What a nanobody needs to grip a D-alanyl-D-alanine dipeptidase

The target is D-alanyl-D-alanine dipeptidase from Acinetobacter: MYYKNIPMQKHINWDDMFKTRICASNEELINTEILKAHHIWTYPAYFYENIQGALSTCYVRLALIEKLVLVSQALPKGICLMILDGWRPVEVQKHLRENFYSEIQKKYNDLSAMEQHEMLDQFVALPSIDPLRPSPHLTGGSVDVTLCDEHGNILDMGTGFDEIHPLSFTNALEDRKDYNVACKNRRILYWAILSAGFSNLPSEWWHFDYGNQLWAYMTQQDSACYGVVSLDN

The starting binder is this nanobody: QVQLVESGGGLVQPGGRLRLSCAASGFTFFGALMQWYRQSPGTERELVAAILFSPSLTDYGDSVKGRFTISRDNAKTTVYLEMNSLKPEDTATYYCSAQSDEGNYWGRGTQVTVSS

Computed backbone of the complex, before any changes:
């Protein structure tokens, strides 16, 4: 199964996705460090990038803990899951957006200011606490992940975490013979996580959802379980 | 409805140049990964070029790097492939493709023939 091609994923209509009803759960956020006993690494990438307000660990909804254990059990011997981000405070979402906009202005000055903002909007969601339209990571149902070896050395995935690049689309390496190792690693990650009931964002090989609106839309559920949640409960 | 309509193919001599166009409609164009693929009879389809957002976010197959240039006009929702220093090995059907969170789409293709 792990060597099976990554298929074309379900079509997303973003306006329809946000219309998905939220049957808000009281499920708590759990520190992913508990998963260390299951050979899952937590490496809070934004904390090490010095993003203001970034947490020094990762949190996900309780049900995701159990599912991530299943993912670890589905991985080949010697390959570990590494969690890069989970629940993201609105403040951190705001600072990420500000940082990315600054980089977009520097790197893509061939785009108009309007195009730069549109690029930002498609890449970094607005920091939204609207109970009907929360940012996916604010729900506790989103996780950004990669693969590493038993020593924590990150495997070749073809592009880096958060890299804006044509090759960052999850199935982009399927047609690239010069990326055989990275393509294999993406297949391992993708199928292990989908087998545990997650869905993938097609433009980001590292991004997976469970229980939130994006997941419900991608898996054709009537409603999402997860809305806005706060860590300070 | 989604449409990708290729044009600009034809017969050209070795060393010549062509410009392919792909007019797109029916999906969110700006955030889509726009691509050119090609396929000769009896071979696997291969990536020629890809572009995301701007000219600085491109990728090229090894066999065309330095000779072909992909570009996009976001206002016209159109992608281009400038093909220079054409070789007989470039003879193929060229397909426009769009990949996004909204789905994957393919055009019908346009023929490029580079005669001996």
């Amino acid at each position: 199964m792990y060597y099976k091609n990554i298929p074309m994923q379900k079509h997303i209509n973003w306006d329809d996705m946000f219309k998905t009803r939220i049957c808000a759960s009281n499920e708590e956020l759990i520190n992913t460090e508990i998963l260390k006993a299951h050979h899952i690494w937590t490496y809070p990438a934004y904390f090490y990038e010095n993003i203001q307000g970034a947490l020094s660990t990762c949190y996900v909804r309780l049900a995701l803990i159990e599912k991530l254990v299943l993912v670890s059990q589905a991985l080949p011997k010697g390959i570990c899951l590494m969690i890069l981000d989970g629940w993201r405070p609105v403040e951190v979402q705001k600072h990420l957006r500000e940082n990315f906009y600054s980089e977009i202005q520097k790197k893509y000055n061939d785009l108009s200011a309007m195009e730069q903002h549109e690029m930002l909007d498609q890449f970094v969601a607005l920091p939204s606490i609207d109970p009907l339209r929360p940012s996916p990571h604010l729900t506790g149902g989103s996780v950004d992940v990669t693969l590493c070896d038993e020593h924590g050395n990150i495997l070749d995935m073809g592009t880096g975490f958060d890299e804006i690049h044509p090759l960052s689309f999850t199935n982009a390496l399927e047609d690239r013979k010069d990326y055989n190792v990275a393509c294999k690693n993406r297949r391992i990650l993708y199928w292990a996580i989908l087998s545990a009931g997650f869905s993938n964002l097609p433009s980001e090989w590292w991004h997976f959802d469970y229980g939130n609106q994006l997941w419900a839309y991608m898996t054709q559920q009537d409603s999402a379980c997860y809305g806005v949640v706060s860590l300070d409960n | 409805q989604v449409q990708l309509v290729e044009s600009g193919g034809g017969l050209v001599q070795p060393g010549g140049r062509l410009r392919l166009s792909c007019a797109a409609s029916g999906f969110t164009f700006f955030g889509a990964l726009m691509q050119w693929y090609r396929q000769s009879p009896g071979t696997e389809r291969e990536l020629v070029a890809a572009i995301l957002f701007s000219p600085s976010l491109t990728d090229y197959g090894d066999s065309v790097k330095g000779r072909f240039t992909i570009s996009r006009d976001n206002a016209k929702t159109t992608v281009y492939l400038e093909m220079n220093s054409l070789k007989p090995e470039d003879t193929a059907t060229y397909y426009c493709s769009a990949q996004s969170d909204e789905g994957n789409y393919w055009g019908r293709g346009t023929q490029v023939t580079v005669s001996s």

Residues are numbered sequentially along each chain, not by an antibody scheme. Every structure and every verdict on binding here comes from computation, not measurement.

The site spans an N-terminal loop (Met8 to Asn13), a loop and helix (Tyr108 to Phe123), and the stretch from Ile164 to Asp178. The nanobody meets it with all three CDR loops and some framework. Each trial mutates the best design so far and is compared with it.

1. When F30D + S56A is introduced into the starting design, predicted binding declines sharply, and no reliable pose emerges. Phe30 in CDR1 normally lies against the target's Leu111, Glu115, Glu118 and Met119, while Ser56 in CDR2 only grazes Lys107 and Tyr108. An aspartate probably suits that greasy, acidic patch poorly, though the two mutations are not separated.

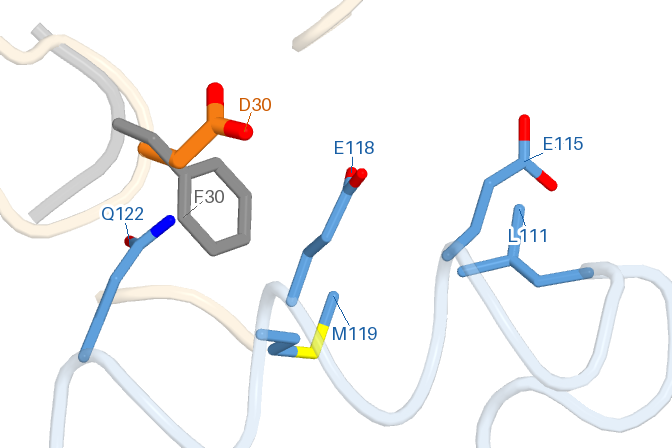
F30D, with the old side chain gray, the new one orange, and target residues including Leu111, Glu115, Glu118 and Met119 blue. Each close-up shows one of several predicted models, with close polar atoms joined by dashes; only those that persist from model to model count as bonds in the text.

2. If S54F + N104E is engineered into the binder, the target is expected to find it a far looser partner. Ser54 in CDR2 touches the target's Leu111, and Asn104 in CDR3 touches Met8. The variant has no dependable pose, so crowding by the ring and a charge beside methionine are both only guesses.

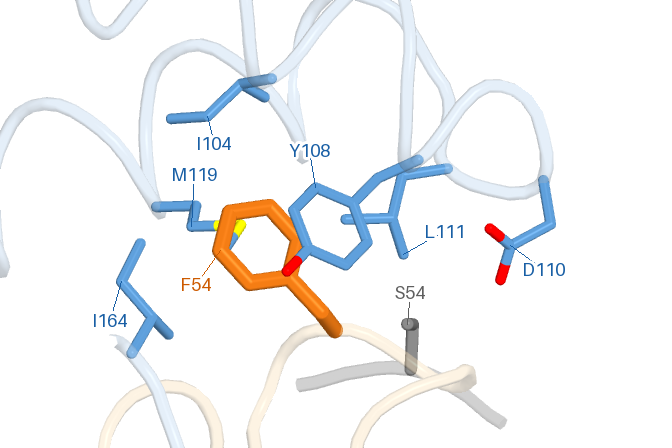
S54F laid onto the earlier design's pose, near the target's Tyr108, Asp110 and Leu111.

3. For the F53W variant, the modelled interface binds much worse. Phe53 in CDR2 rests on the target's Met119 and Ile164. Tryptophan is also aromatic, but the complex can no longer be placed with confidence, suggesting that the larger ring does not fit.

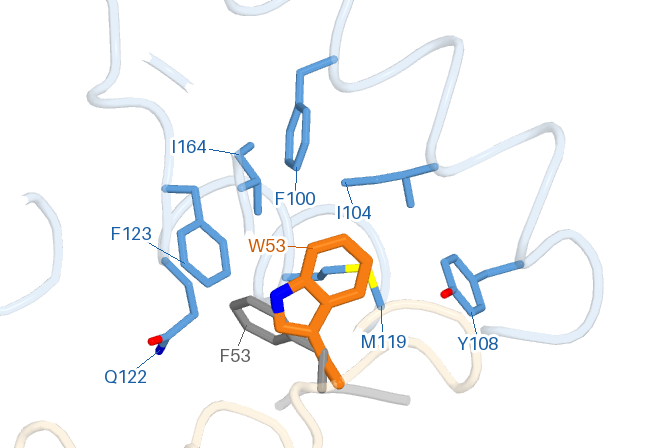
F53W near the target's Met119, Gln122, Phe123 and Ile164.

4. Owing to D59P, the predicted complex weakens greatly, with no trustworthy pose. Asp59 in CDR2 touches the target's Leu167 and forms a salt bridge with Arg176. Proline has no charge to offer the arginine, and may also distort the binder's strand.

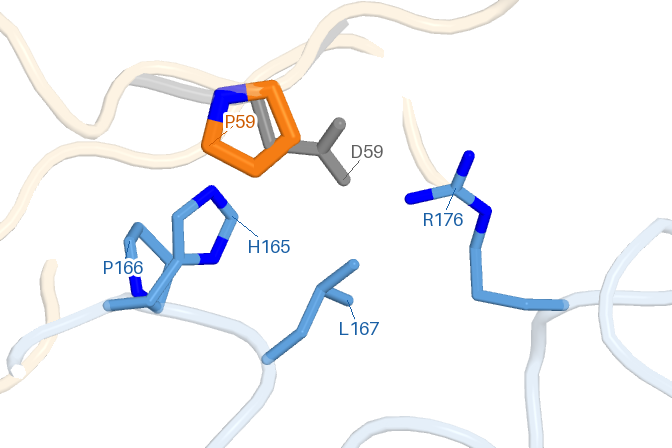
D59P laid onto the earlier design's pose, near the target's Leu167 and Arg176.

5. When F53M + D59Q goes in, computed binding falls steeply, and the pose is again uncertain. Methionine replaces the flat ring that lay on the target's Met119 and Ile164, and neutral glutamine cannot make a salt bridge with Arg176. Either could be responsible.

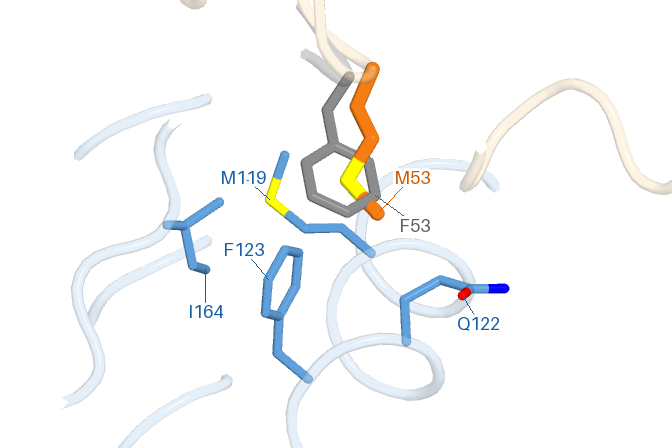
F53M near the target's Met119, Gln122, Phe123 and Ile164.

6. With D101N, the target is predicted to find the binder an essentially unchanged partner. Asp101 in CDR3 hydrogen-bonds to the target's Ile12 and Ser203 and touches Trp14, Leu201 and Pro202, whereas Asn101 just leans on His11. Other hydrogen bonds come and go, so this loop seems to have alternative ways to sit. The starting design stays.

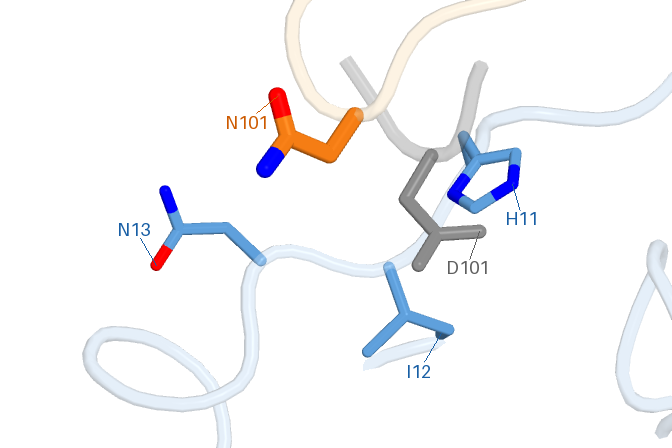
D101N, with the old binder laid onto the new pose, near the target's His11, Ile12 and Asn13.

7. For the G31L variant, the interface is predicted to bind worse. Gly31 in CDR1 hardly reaches the target's Gln122 and Phe169. Leucine does reach Glu118, but the binder's Phe53 leaves Ile164 and its Asn74 loses a hydrogen bond to Glu115. Despite some new packing nearby, the bulk may unsettle its neighbours.

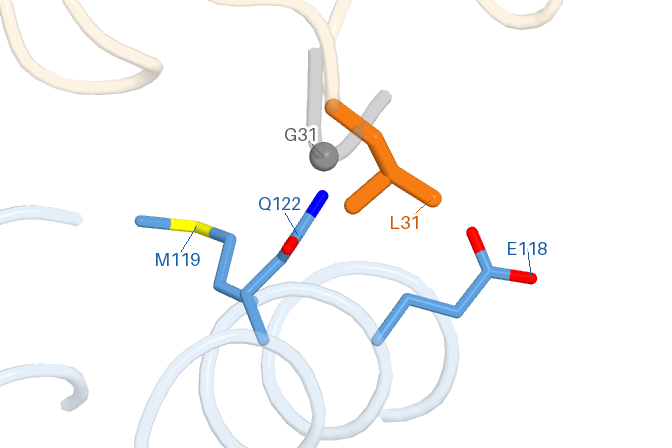
G31L near the target's Glu118, Met119 and Gln122.

8. With F30H, the modelled complex weakens severely and has no convincing pose. Histidine keeps a ring at this position, but a smaller, more polar one. The target's Leu111 and Met119 probably need phenylalanine's hydrophobic face, which also fits trial 1.

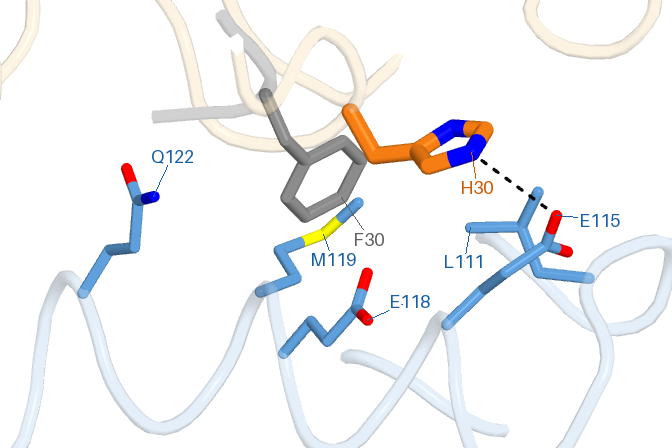
F30H near the target's Leu111, Glu115, Glu118 and Met119.

9. When N104I is introduced, predicted binding improves. Asn104 touches only the target's Met8, while isoleucine extends across Met8, Gln9 and Lys10, plausibly matching the nonpolar parts of those long side chains. The binder's Tyr60 also gains a backbone hydrogen bond to Arg176, although Asp101 loses its own to Ile12. N104I is carried forward.

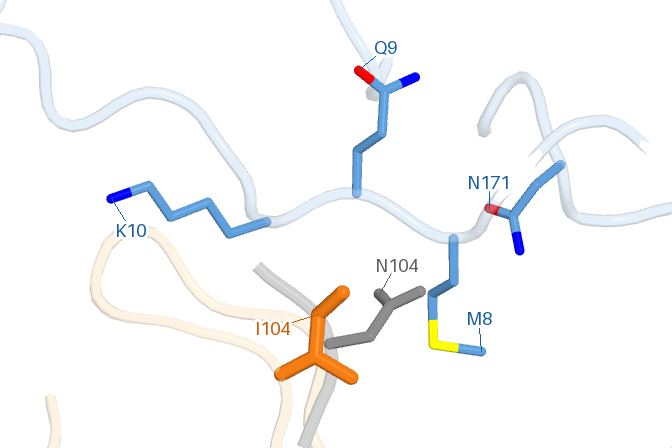
N104I near the target's Met8, Gln9 and Lys10.

10. If G31V is added, the target is expected to find the binder a looser partner. Gly31 now makes a backbone hydrogen bond to the target's Gln122; valine packs against that residue and bonds to His11 instead. The binder's Phe53 slips off Gln122 and Leu57 off Pro166, so the cost may lie in disturbing CDR2.

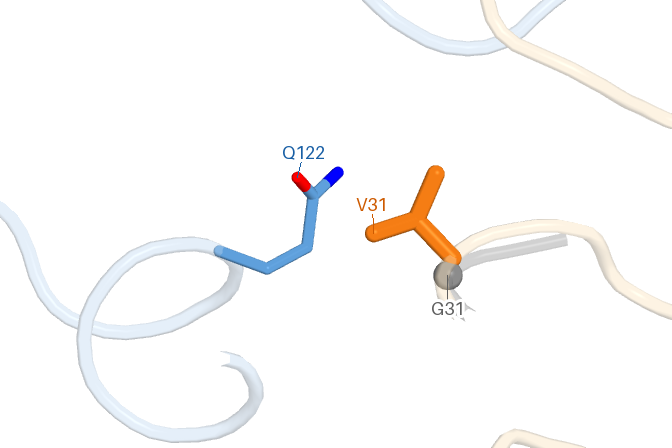
G31V beside the target's Gln122.

11. For the P55N variant, the computed interface binds better. Pro55 in CDR2 only brushes the target's Asp110, whereas asparagine makes a backbone hydrogen bond to it, and the binder's Ser54 and Ser56 settle onto Tyr108. Removing proline frees a backbone NH and relaxes the loop, either of which could explain the gain. P55N joins N104I in the best design so far.

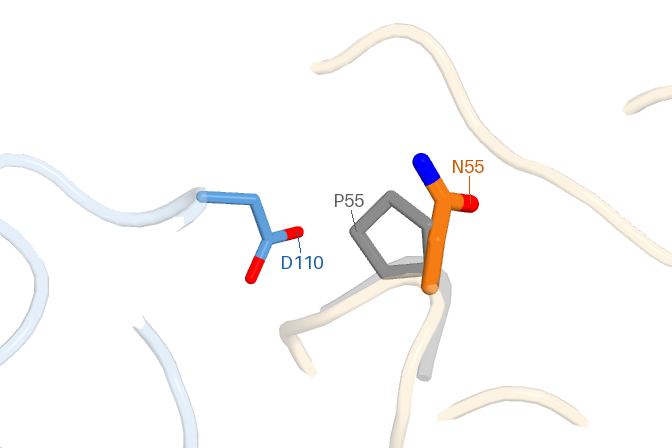
P55N beside the target's Asp110.

12. Owing to D59F, the predicted complex weakens greatly. Phenylalanine keeps the aspartate's packing on the target's His165, Pro166 and Leu167 and even touches Arg176. But the salt bridge is gone, along with the backbone hydrogen bond from the binder's Tyr60 to that arginine. Packing appears to be no substitute for charge here.

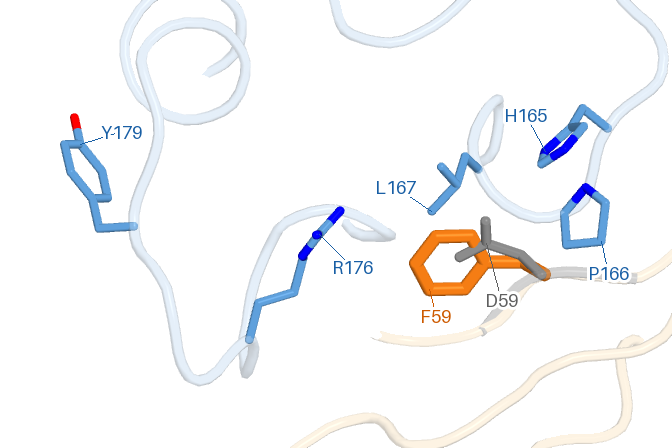
D59F near the target's His165, Pro166, Leu167 and Arg176.

13. When D59W + Q99S is introduced, modelled binding drops sharply. Tryptophan reaches the target's Tyr179 but forfeits the Arg176 salt bridge. In CDR3, Ser99 keeps glutamine's hydrogen bonds to the target's Gln9 and His11 but loses its packing on Met8, Gln9 and Phe169. The blame cannot be divided, though every replacement of Asp59 has fared badly.

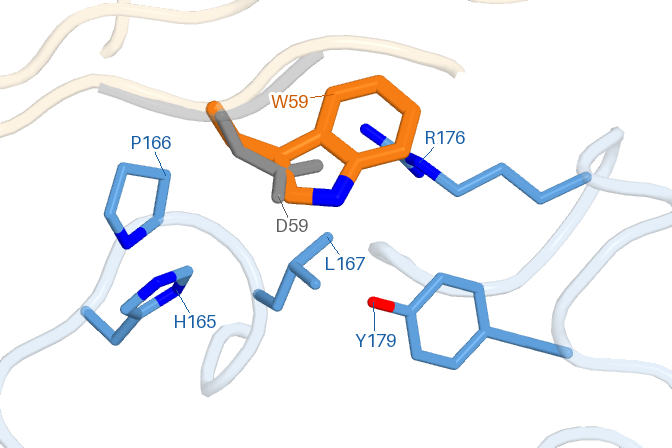
D59W near the target's His165, Leu167, Arg176 and Tyr179.

14. If L33F + I104F is built in, the target is predicted to find the binder a much looser partner. Leu33 in CDR1 touches the target's Pro166 and Phe169, but Phe33 keeps only Pro166. Phe104 holds Met8 while letting go of Gln9 and Lys10. Both rings reach less than the residues they replace, suggesting a poor shape match at one or both positions.

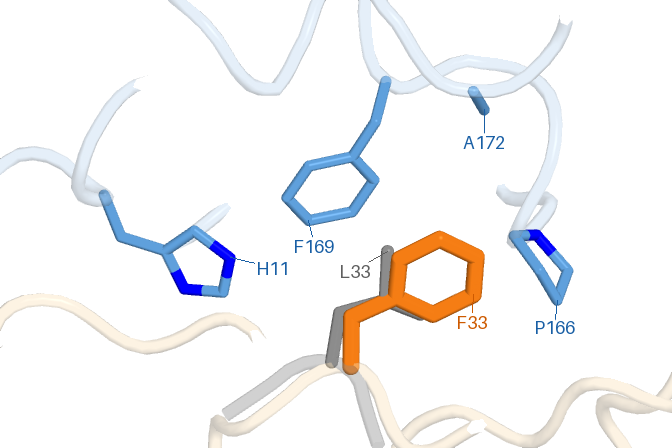
L33F near the target's Pro166 and Phe169.

15. For the L57V variant, the interface is expected to bind worse. Valine in CDR2 keeps leucine's contacts with the target's Tyr108, Ile164 and Pro166 and adds His165, so local contacts do not explain the decline. Farther off, the target's Asp175 loses a salt bridge to the binder's Arg45 and a backbone bond to Leu47, while gaining a hydrogen bond to Tyr37.

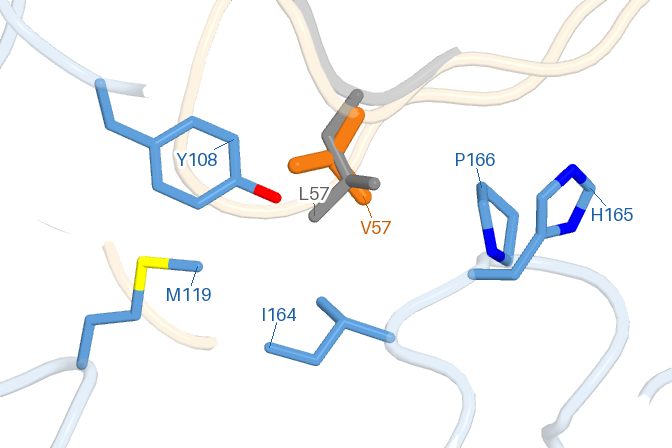
L57V near the target's Tyr108, Ile164, His165 and Pro166.

16. With T28N + G31V, the predicted complex strengthens. Thr28 in CDR1 has no lasting contact, but Asn28 hydrogen-bonds to the target's Glu118. Val31 gives up glycine's backbone bond to His11 and packs on Glu118 and Gln122. G31V alone lowered predicted binding in trial 10, before P55N was present, so Asn28, the changed background or their interplay could make the difference. Both mutations are kept.

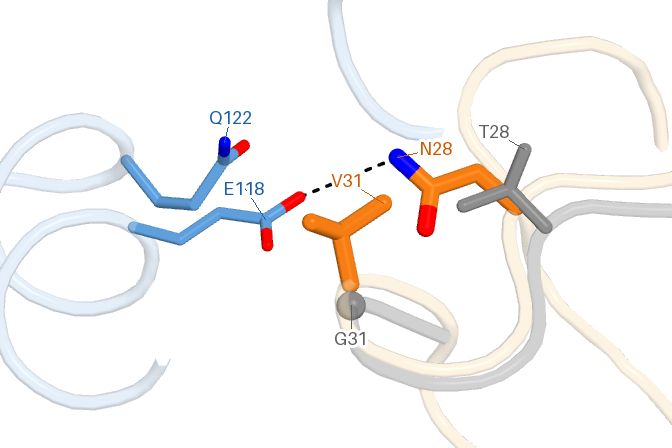
T28N + G31V beside the target's Glu118 and Gln122.

17. When N55D + L57S is introduced, computed binding declines steeply. Asp55 loses the backbone hydrogen bond to the target's Asp110, perhaps through charge repulsion, and the binder's Ser54 loses its bond there too. Ser57 retains Tyr108 but drops Ile164, His165 and Pro166. Either change could account for the fall.

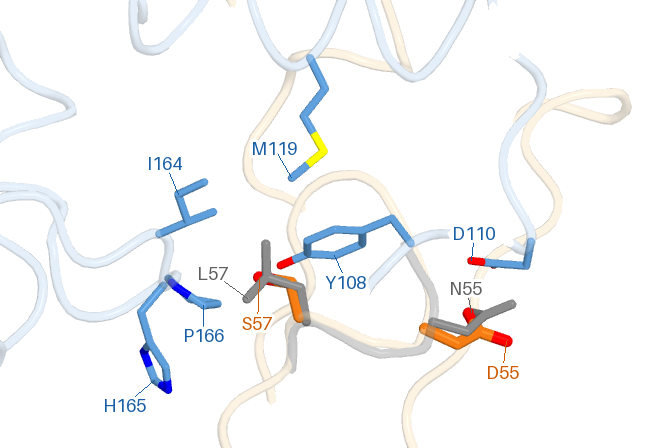
N55D + L57S near the target's Tyr108, Asp110, Ile164, His165 and Pro166.

The overall best is the design from trial 16, carrying T28N + G31V + P55N + N104I. It has a confidently modelled interface and is predicted to bind far better than the start.

Its sequence is: QVQLVESGGGLVQPGGRLRLSCAASGFNFFVALMQWYRQSPGTERELVAAILFSNSLTDYGDSVKGRFTISRDNAKTTVYLEMNSLKPEDTATYYCSAQSDEGIYWGRGTQVTVSS

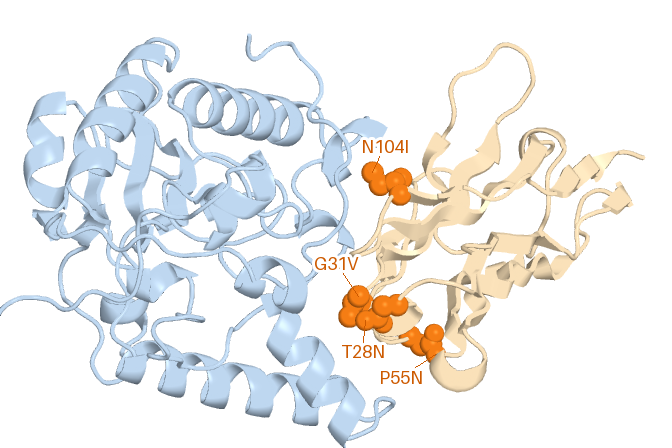
The final complex, with the target pale blue, the binder pale orange, and side chains that differ from the start as orange spheres.

So what does this target want? The predictions favor a hydrophobic core of well-matched shapes: binder Phe30 on the target's Leu111 and Met119, Phe53 on Met119 and Phe123, Leu33 on Pro166 and Phe169, and Leu57 between Tyr108 and Pro166. Beside that core, they favor an aspartate at binder position 59, paired with the target's Arg176.

At the edges, they favor isoleucine at binder position 104 against the target's Met8 and Gln9, and asparagine over proline at 55, where the backbone can bond to Asp110. The binder's Asn28 and Val31 are favored as a pair facing the target's Glu118 and Gln122, while position 101 tolerates either aspartate or asparagine.

The predictions argue against polar residues at binder position 30, a larger ring at 53, a shorter side chain at 57, losing the charge at 59, and enlarging 31 on its own. Acids placed next to the target's Asp110, Glu115 or Glu118 also look risky, though these were tried only alongside other mutations.